The site chosen on this bacterial DUF4186 domain-containing protein posed a problem of mixed chemistry. Its helices placed charged side chains beside nonpolar ones, and its loops offered backbone polar groups alongside proline and phenylalanine rings. A binder had to cover the oily patches without stranding charges or hydrogen-bonding groups away from water.

The target sequence was: MRDLDAVFDALANSAFRRRFALGVREGRYLRERGMETVVAQAHELIARRLAPQAPLNDGKQTPFRGHPVFIAQHATATCCRTCLAKWHGIAAGKVLDDAERQHVVAAIERWLRAQPMPPAAETKDNPQRELPF

The starting binder was a nanobody of 119 residues: EVQLLESGGGLVQPGGSLRLSCAASGRTFGIIIMAWFRQAPGKERELVSEIDSDGGTTYADSVKGRFTISRDNSKNTLYLQMNSLKPEDTAVYYCNAESFRGVRLSEYWGQGTLVTVSS

Co-folded model of the target and the binder:
Amino acid sequence: MRDLDAVFDALANSAFRRRFALGVREGRYLRERGMETVVAQAHELIARRLAPQAPLNDGKQTPFRGHPVFIAQHATATCCRTCLAKWHGIAAGKVLDDAERQHVVAAIERWLRAQPMPPAAETKDNPQRELPF
Amino acid sequence: EVQLLESGGGLVQPGGSLRLSCAASGRTFGIIIMAWFRQAPGKERELVSEIDSDGGTTYADSVKGRFTISRDNSKNTLYLQMNSLKPEDTAVYYCNAESFRGVRLSEYWGQGTLVTVSS
């Protein structure tokens, strides 16, 4: 498992990974829910969608939008098991252990904390409102 | 909390079309992803398509170009338009939702609807 500083140095040299940015809607979600809530949600999403030995979404399936964690996963190369092996040195074909899950969430949190804070939303004054469905 | 009910399955000839529906009810505000899965006899369940809360979609390679996922938020209903059906598409199709309540992620499944593609 690669050191997180080394991973972020490598990501800074990738034109593809550098272009990801938090969208307005996902940025507002992060502001309204708070970083601690979104990091806790990242643990749940990673455990469900990435940690299994053979994830159902097989590396193509992390959405590009809809939740700040999804965008962060693409930006940090934590979006699929192939990317984890290439960028983070985390082998495919096994369940992620606790240290590996913590590493993935730490990469996501670090990227999210580096994002600019969006302006205050012009919503109907319900900052705890769930995402639309 | 979230109930999912699929409909629209049936028997269809190869090359035909079907449209599946999934009505969502209960605490639907926290849903971040809805999806269609399928399971053929003797095979593992596989992802067919997902749609996120912003309308972004993904498809399994085996259905890309033939299937279209969509949703109608006013009816809390997920759709799967299946065109150019092949015998290999025969399976029970399941509606799936992932939903946050606070920080907790929960997963919900429908009971499934059978699609049979046979001449």
């Amino acid at each position: 498992m690669r050191d997180l500083d080394a991973v972020f140095d490598a990501l800074a040299n990738s034109a593809f990974r550098r272009r990801f940015a938090l969208g307005v809607r996902e940025g507002r979600y992060l502001r309204e829910r708070g970083m601690e809530t979104v990091v806790a949600q990242a643990h749940e999403l990673i455990a469900r969608r990435l940690a299994p030995q053979a994830p159902l979404n097989d590396g193509k399936q992390t959405p590009f939008r809809g939740h700040p964690v999804f965008i962060a996963q693409h930006a940090t190369a934590t979006c699929c098991r192939t990317c984890l092996a290439k960028w983070h040195g985390i082998a495919a074909g096994k369940v992620l252990d606790d240290a590996e899950r913590q590493h993935v969430v730490a990469a996501i949190e670090r990227w999210l904390r580096a994002q600019p804070m969006p302006p205050a939303a012009e919503t109907k004054d319900n900052p705890q409102r769930e995402l639309p469905f | 909390e979230v109930q999912l009910l699929e409909s629209g399955g049936g028997l269809v000839q190869p090359g035909g079309s079907l449209r599946l529906s999934c009505a969502a009810s209960g605490r639907t505000f926290g849903i971040i992803i809805m999806a269609w899965f399928r399971q053929a006899p003797g095979k593992e369940r596989e992802l067919v398509s997902e749609i996120d809360s912003d309308g972004g979609t993904t498809y399994a390679d085996s259905v890309k170009g033939r299937f279209t996922i969509s949703r109608d938020n006013s009816k809390n209903t997920l759709y799967l338009q299946m065109n150019s059906l092949k015998p290999e598409d025969t399976a029970v199709y399941y509606c799936n939702a992932e939903s946050f309540r606070g920080v907790r992620l929960s997963e919900y499944w429908g009971q499934g609807t059978l699609v049979t593609v046979s001449s």

Residues were numbered sequentially along each chain, not by an antibody convention. All structures and binding changes were computed rather than measured, and they reflected a model's assessment of each variant's interface.

The first variant was S53->N + T58->N + E98->Q. In the binder's CDR2, S53 had hydrogen-bonded to the backbone of target G66 and T58 had grazed target K60, while E98 in CDR3 had formed a salt bridge with target R49. After these changes, the predicted affinity was much higher, and the variant became the running best. N53 only brushed G66, N58 hydrogen-bonded to the backbone of target Q61, and Q98 held R49 through a hydrogen bond. Binder D54 also came to rest against target R65. Neutral amides apparently suited this polar surface, although no single change could be credited.

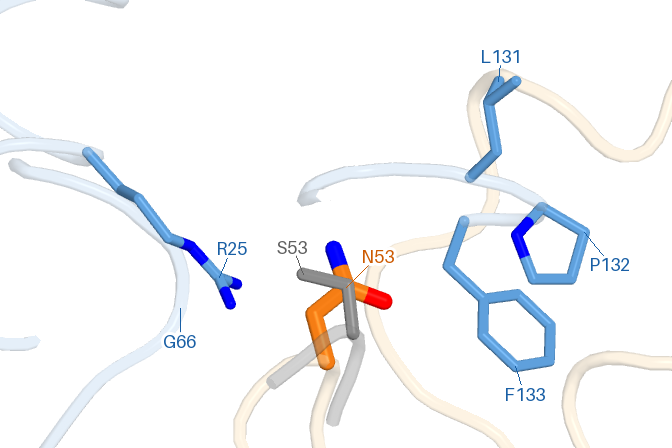
S53->N is shown near target R25, G66 and F133, with the old side chain gray, the new one orange and target residues blue. Throughout, dashed lines are the polar contacts of just the one model drawn; the text counts only contacts that most of the models share.

E50->D shortened a CDR2 side chain that had paired with target R49 and lain against target Q61. This change was expected to weaken binding severely, and it was dropped. The model could no longer place the binder reliably. Aspartate kept the charge but had one methylene less reach, so it may have held a carboxylate in the interface without a well-placed partner.

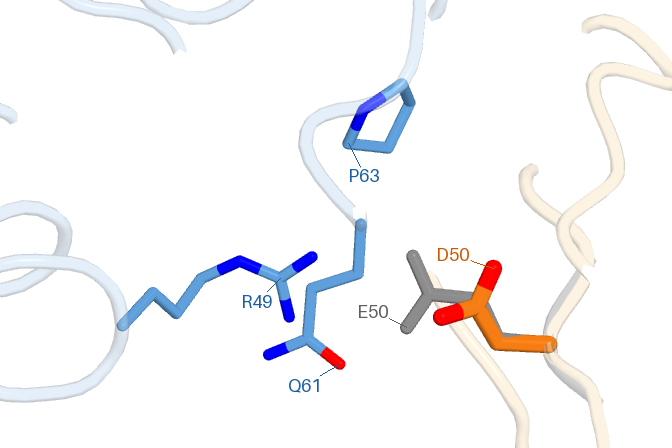
E50->D is overlaid on the earlier pose, beside target R49, Q61 and P63.

T28->P + D52->G + L105->E altered all three binding loops. Binder T28 had skimmed target P132 and F133, and D52 had rested on target P63. L105 had lain against target E44, L45 and R48, with its backbone hydrogen-bonded to E44. The combination was notable for a large predicted loss of binding. No dependable pose emerged. A glutamate beside target E44 might have been repelled, but the proline and glycine could equally have disturbed their loops.

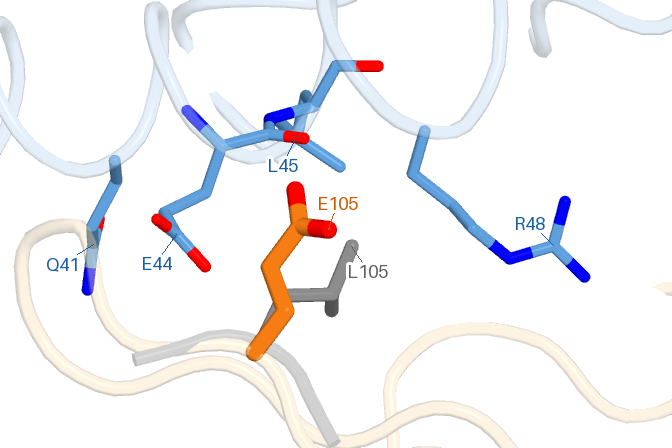
L105->E is overlaid on the earlier pose, among target Q41, E44, L45 and R48.

Y59->Q replaced a CDR2 tyrosine that had made only glancing contact with target N57. Afterward, the computed affinity was about the same, and the running best was retained. Q59 had no persistent partner on the target, which suggested that the ring had contributed little there.

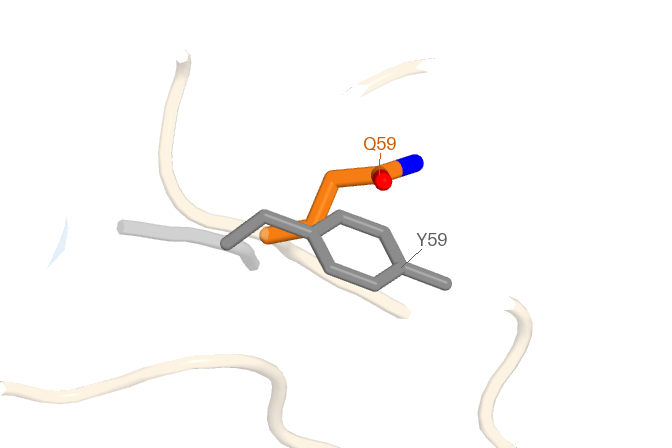
Y59->Q is shown with no target residue close enough to be drawn.

In I33->G + N58->Y + L105->K, the CDR1 residue I33 had covered target P63 and F70, N58 had bonded to the backbone of target Q61, and L105 had occupied the helix face around target E44. The variant was expected to bind far more weakly, and its placement was uncertain. Removing a nonpolar side chain, replacing an amide with a ring and adding a charge were all plausible costs that could not be separated.

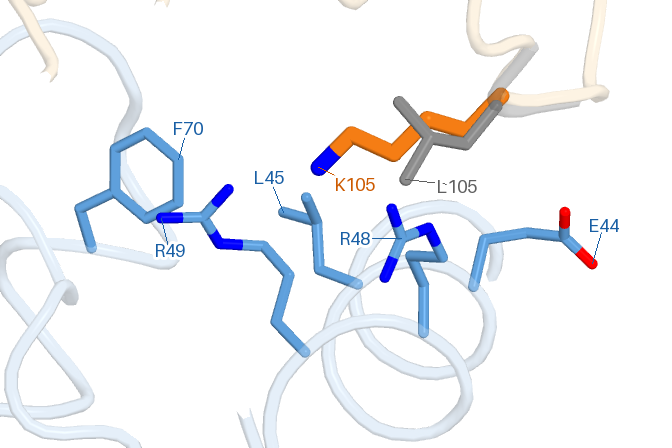
L105->K is overlaid on the earlier pose, near target E44, L45 and R48.

F29->S + N53->D + G102->M came next. Binder F29 had no stable target contact in the running best, N53 had brushed target G66, and the backbone of G102 in CDR3 had hydrogen-bonded to target Q41. Together, the changes sharply impaired modelled binding and left no convincing complex. Glycine permits backbone angles that methionine disfavors, and F29 may have supported CDR1 from within, so loop shape was one possible cause.

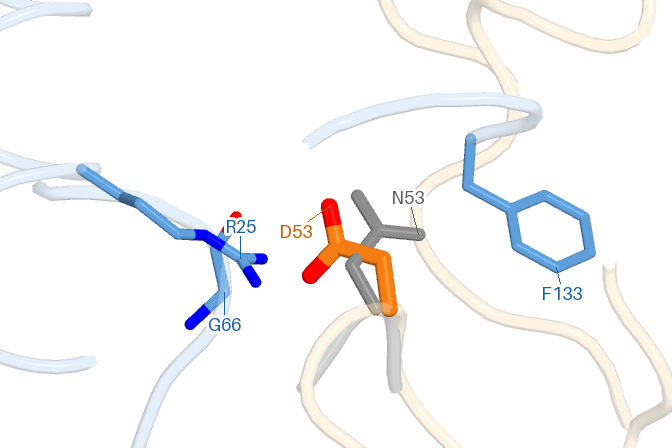
N53->D is overlaid on the earlier pose, near target R25, G66 and F133.

T28->Y + I33->E + N53->W enlarged two lightly engaged binder residues, T28 near target P132 and F133 and N53 near target G66. It also put a charge where I33 had met target P63 and F70. With these changes, the predicted affinity was much lower, and no trustworthy pose was found. A carboxylate would be poorly solvated against those nonpolar rings, though crowding by either new aromatic group was also possible.

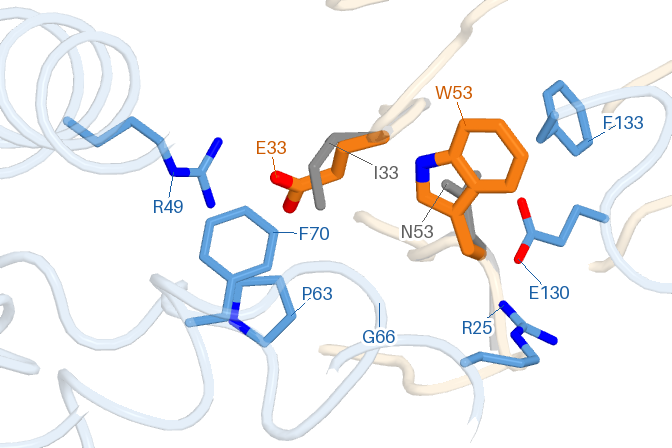
N53->W and I33->E are overlaid on the earlier pose, with target R49, P63, G66 and F70.

I32->M + G102->S changed the CDR1 isoleucine that had leaned on target F70 and the glycine whose backbone had bound target Q41. The pair was expected to reduce binding greatly. The model did not settle on a binding mode. Both changes were chemically modest, which hinted that either the branched shape of I32 or the backbone freedom of G102 mattered.

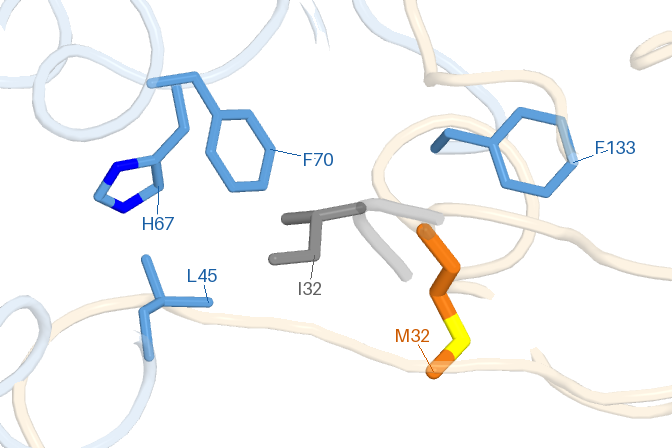
I32->M is overlaid on the earlier pose, near target L45, H67, F70 and F133.

D52->E lengthened the CDR2 acid that had rested on target P63. The change lowered predicted binding and was not kept. E52 reached both P63 and target R65, and binder I32 gained contact with target F133, but binder D54 lost its hold on R65. The longer acid may have displaced its neighbor without gaining a salt bridge in return.

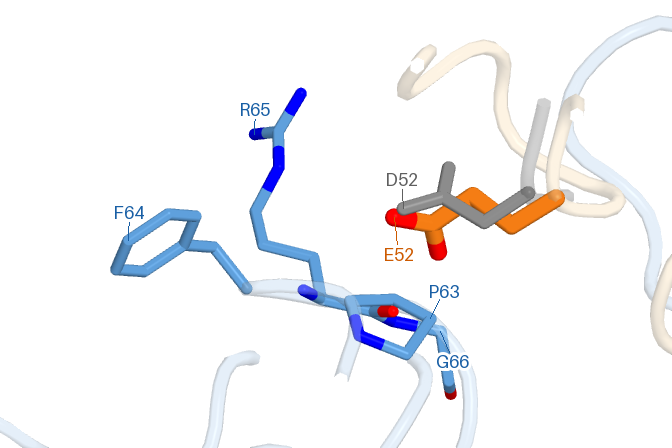
D52->E is shown beside target P63, F64, R65 and G66.

L105->R exchanged the CDR3 leucine that had lain across target E44, L45 and R48. After this change alone, the computed affinity was far lower, and the binder had no reliable position. Although arginine might have paired with E44, it would also have brought positive charge close to R48. The patch probably preferred a compact nonpolar group against the carbon portions of these side chains, a reading consistent with the earlier glutamate and lysine variants.

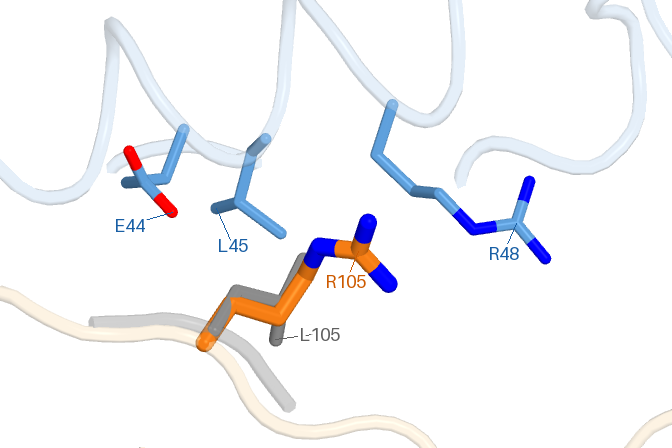
L105->R is overlaid on the earlier pose, against target E44, L45 and R48.

E50->T removed the binder carboxylate that had bridged to target R49 and touched target Q61. It was expected to leave binding roughly as it was, so the running best stood. T50 merely grazed Q61, and binder I33 lost contact with target F70. The salt bridge therefore appeared dispensable, and its loss alone could not explain the aspartate result. A short neutral group may have been easier to accommodate than a short charged one.

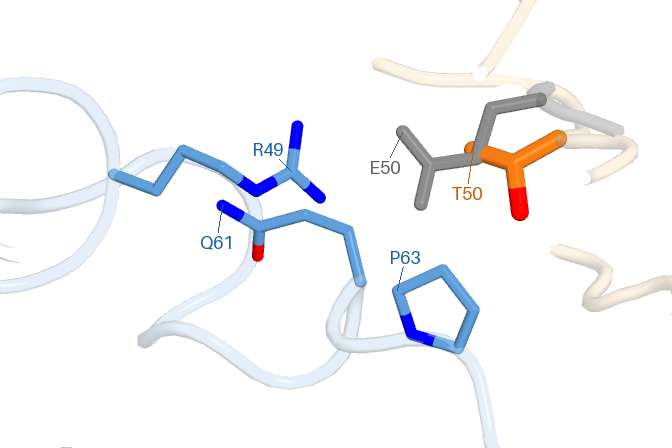
E50->T is shown near target R49, Q61 and P63.

V103->P + E107->D modified CDR3, where V103 had sat on target T37 and A40 and E107 had paired with target R48. This pair improved modelled binding and became the running best. P103 lightly touched target T37, A40, Q41 and E44, while D107 kept the salt bridge. Binder L47 replaced F37 against target L56, and N58 bonded to the backbone of target K60. Meanwhile, binder Q98 lost its bond to target R49, and L105 drew away from target L45. Proline may have stiffened the loop, or the shorter acid may have seated it better.

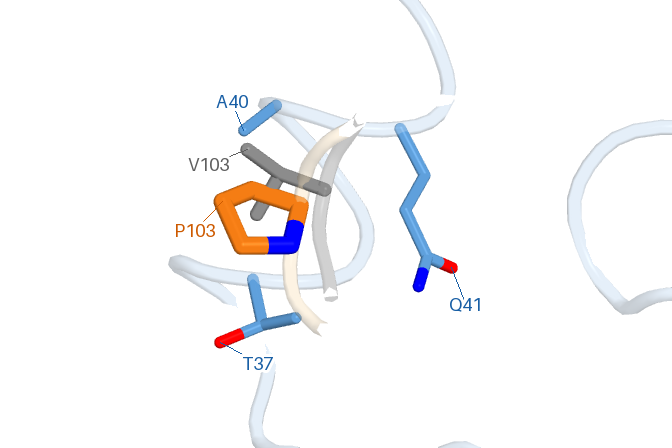
V103->P is shown beside target T37, A40 and Q41.

G30->Q + I33->L + F100->Y was built on that design. Binder G30 had lacked a regular target contact, I33 now only skimmed target R49 and P63, and F100 in CDR3 had nestled among target Q41, L45 and H67. After the changes, the predicted affinity was much lower, with no well-defined pose. A buried tyrosine hydroxyl could have been costly, as could a reshaped CDR1.

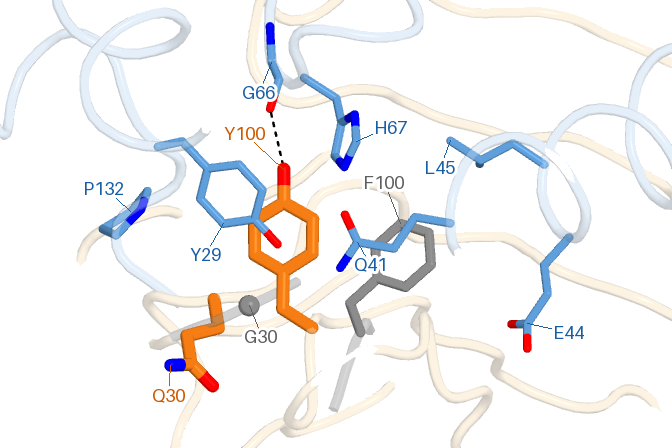
F100->Y and G30->Q are shown with target Y29, Q41, L45, H67 and P132.

D52->F put an aromatic ring in place of the binder acid lying on target P63. It was expected to improve binding and was carried forward. F52 lay against both P63 and target R49. Binder I33 also settled on R49, N53 closed on target G66, and Q98 hydrogen-bonded to target R48. Binder D54 lost both a salt bridge to target R25 and an unfavorable proximity to target E26, and N58 released the backbone of target K60. A ring can stack against proline and arginine, so this spot probably favored nonpolar surface over either acid.

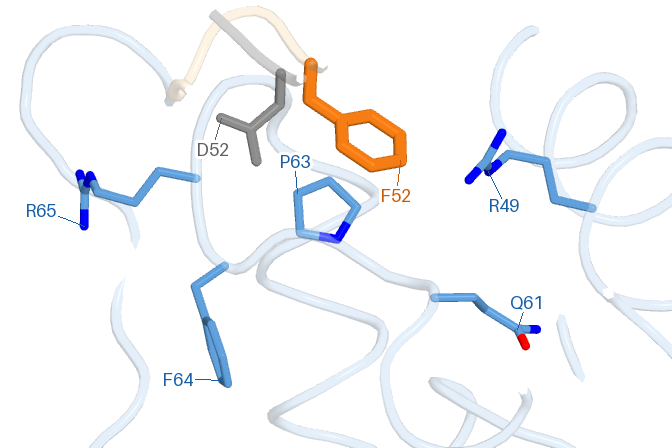
D52->F is shown among target R49, Q61, P63 and R65.

F100->I replaced the binder ring held among target Q41, L45 and H67. The change hardly moved predicted binding and was not adopted. I100 touched target Y29, Q41 and H67, and its backbone bonded to Y29 and target R33. The backbones of binder R101 and G102 also reached R33, and binder I32 met target F70, whereas N53 left target G66. These gains and losses may have balanced, and aromaticity did not seem essential.

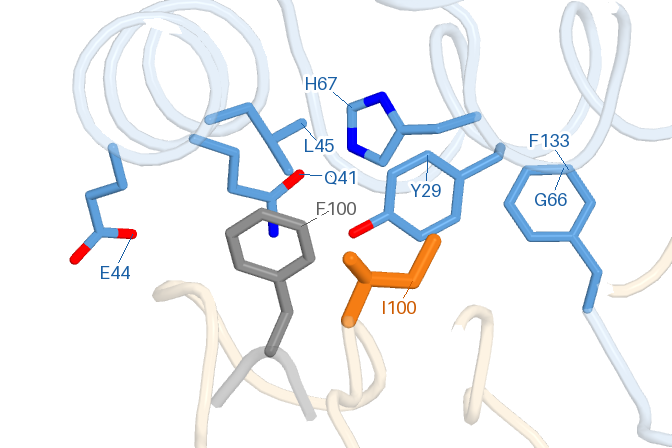
F100->I is shown among target Y29, Q41, L45 and H67.

N58->Q + F100->L + L105->W changed three engaged binder residues. N58 had by then bonded to target N57 and touched target Q61, F100 had remained among target Q41, L45 and H67, and L105 had lain on target E44 and R48. The computed affinity afterward was far lower, and the pose was unreliable. Tryptophan may have been too bulky for the leucine's place, but the other changes could not be excluded.

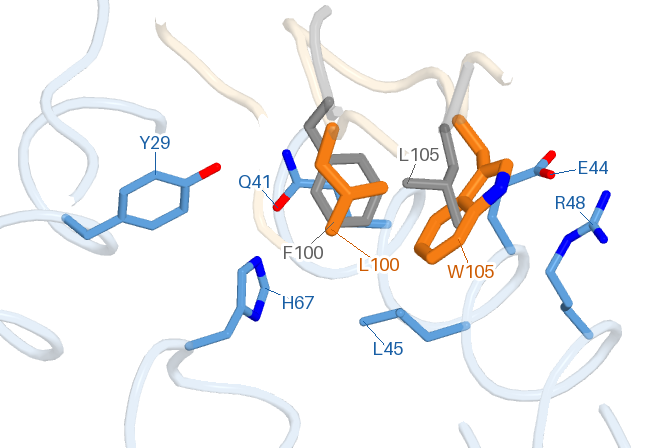
F100->L and L105->W are shown with target Q41, E44, L45, R48 and H67.

S99->A removed a hydroxyl from a CDR3 residue that had no lasting contact with the target. It was expected to strengthen binding and became the running best. A99 likewise had no steady partner, but the backbone of binder L105 gained a hydrogen bond to target R48. Any benefit was probably indirect, perhaps through the shape of the loop.

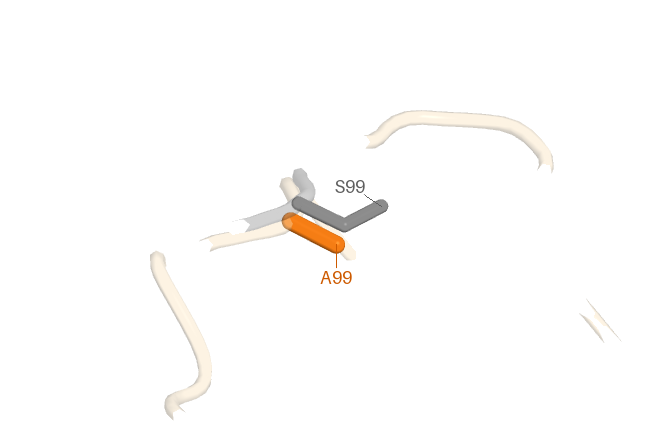
S99->A is shown with no target residue near enough to be drawn.

The best design overall carried D52->F + S53->N + T58->N + E98->Q + S99->A + V103->P + E107->D. It had a confidently modelled interface and was predicted to bind far better than the starting nanobody.

Its sequence was: EVQLLESGGGLVQPGGSLRLSCAASGRTFGIIIMAWFRQAPGKERELVSEIFNDGGTNYADSVKGRFTISRDNSKNTLYLQMNSLKPEDTAVYYCNAQAFRGPRLSDYWGQGTLVTVSS

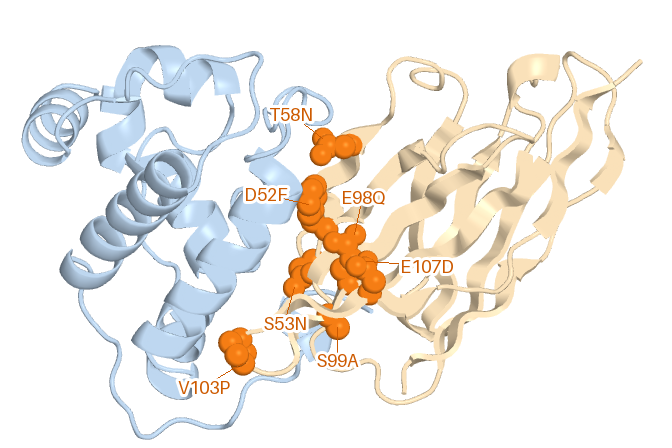
The whole final complex is shown with the target pale blue, the binder pale orange and the changed side chains as orange spheres.

The predictions favored a binder whose CDR3 fitted closely along the target helix bearing Q41, E44 and R48. Binder position 105 suited leucine, with its backbone bonded to E44 and R48, and position 100 accepted phenylalanine or isoleucine. Glycine at 102 bonded to Q41, while an amide at 98 and an acid at 107 engaged R48. Alanine was preferred to serine at 99, and proline at 103 was favored together with aspartate at 107.

In CDR2, the predictions favored an aromatic ring at 52 against target R49 and P63, and either glutamate or threonine at 50. Binder I33 on R49, L47 on target L56, D54 on target R65, and I31, M34 and R71 on target F133 rounded out the main contacts, though none was varied alone. The clearest choices to avoid were arginine at 105, aspartate at 50 and glutamate at 52. Replacing I33 or G102, or putting other charged or bulky groups at 105, also looked risky, but that evidence came only from combined changes.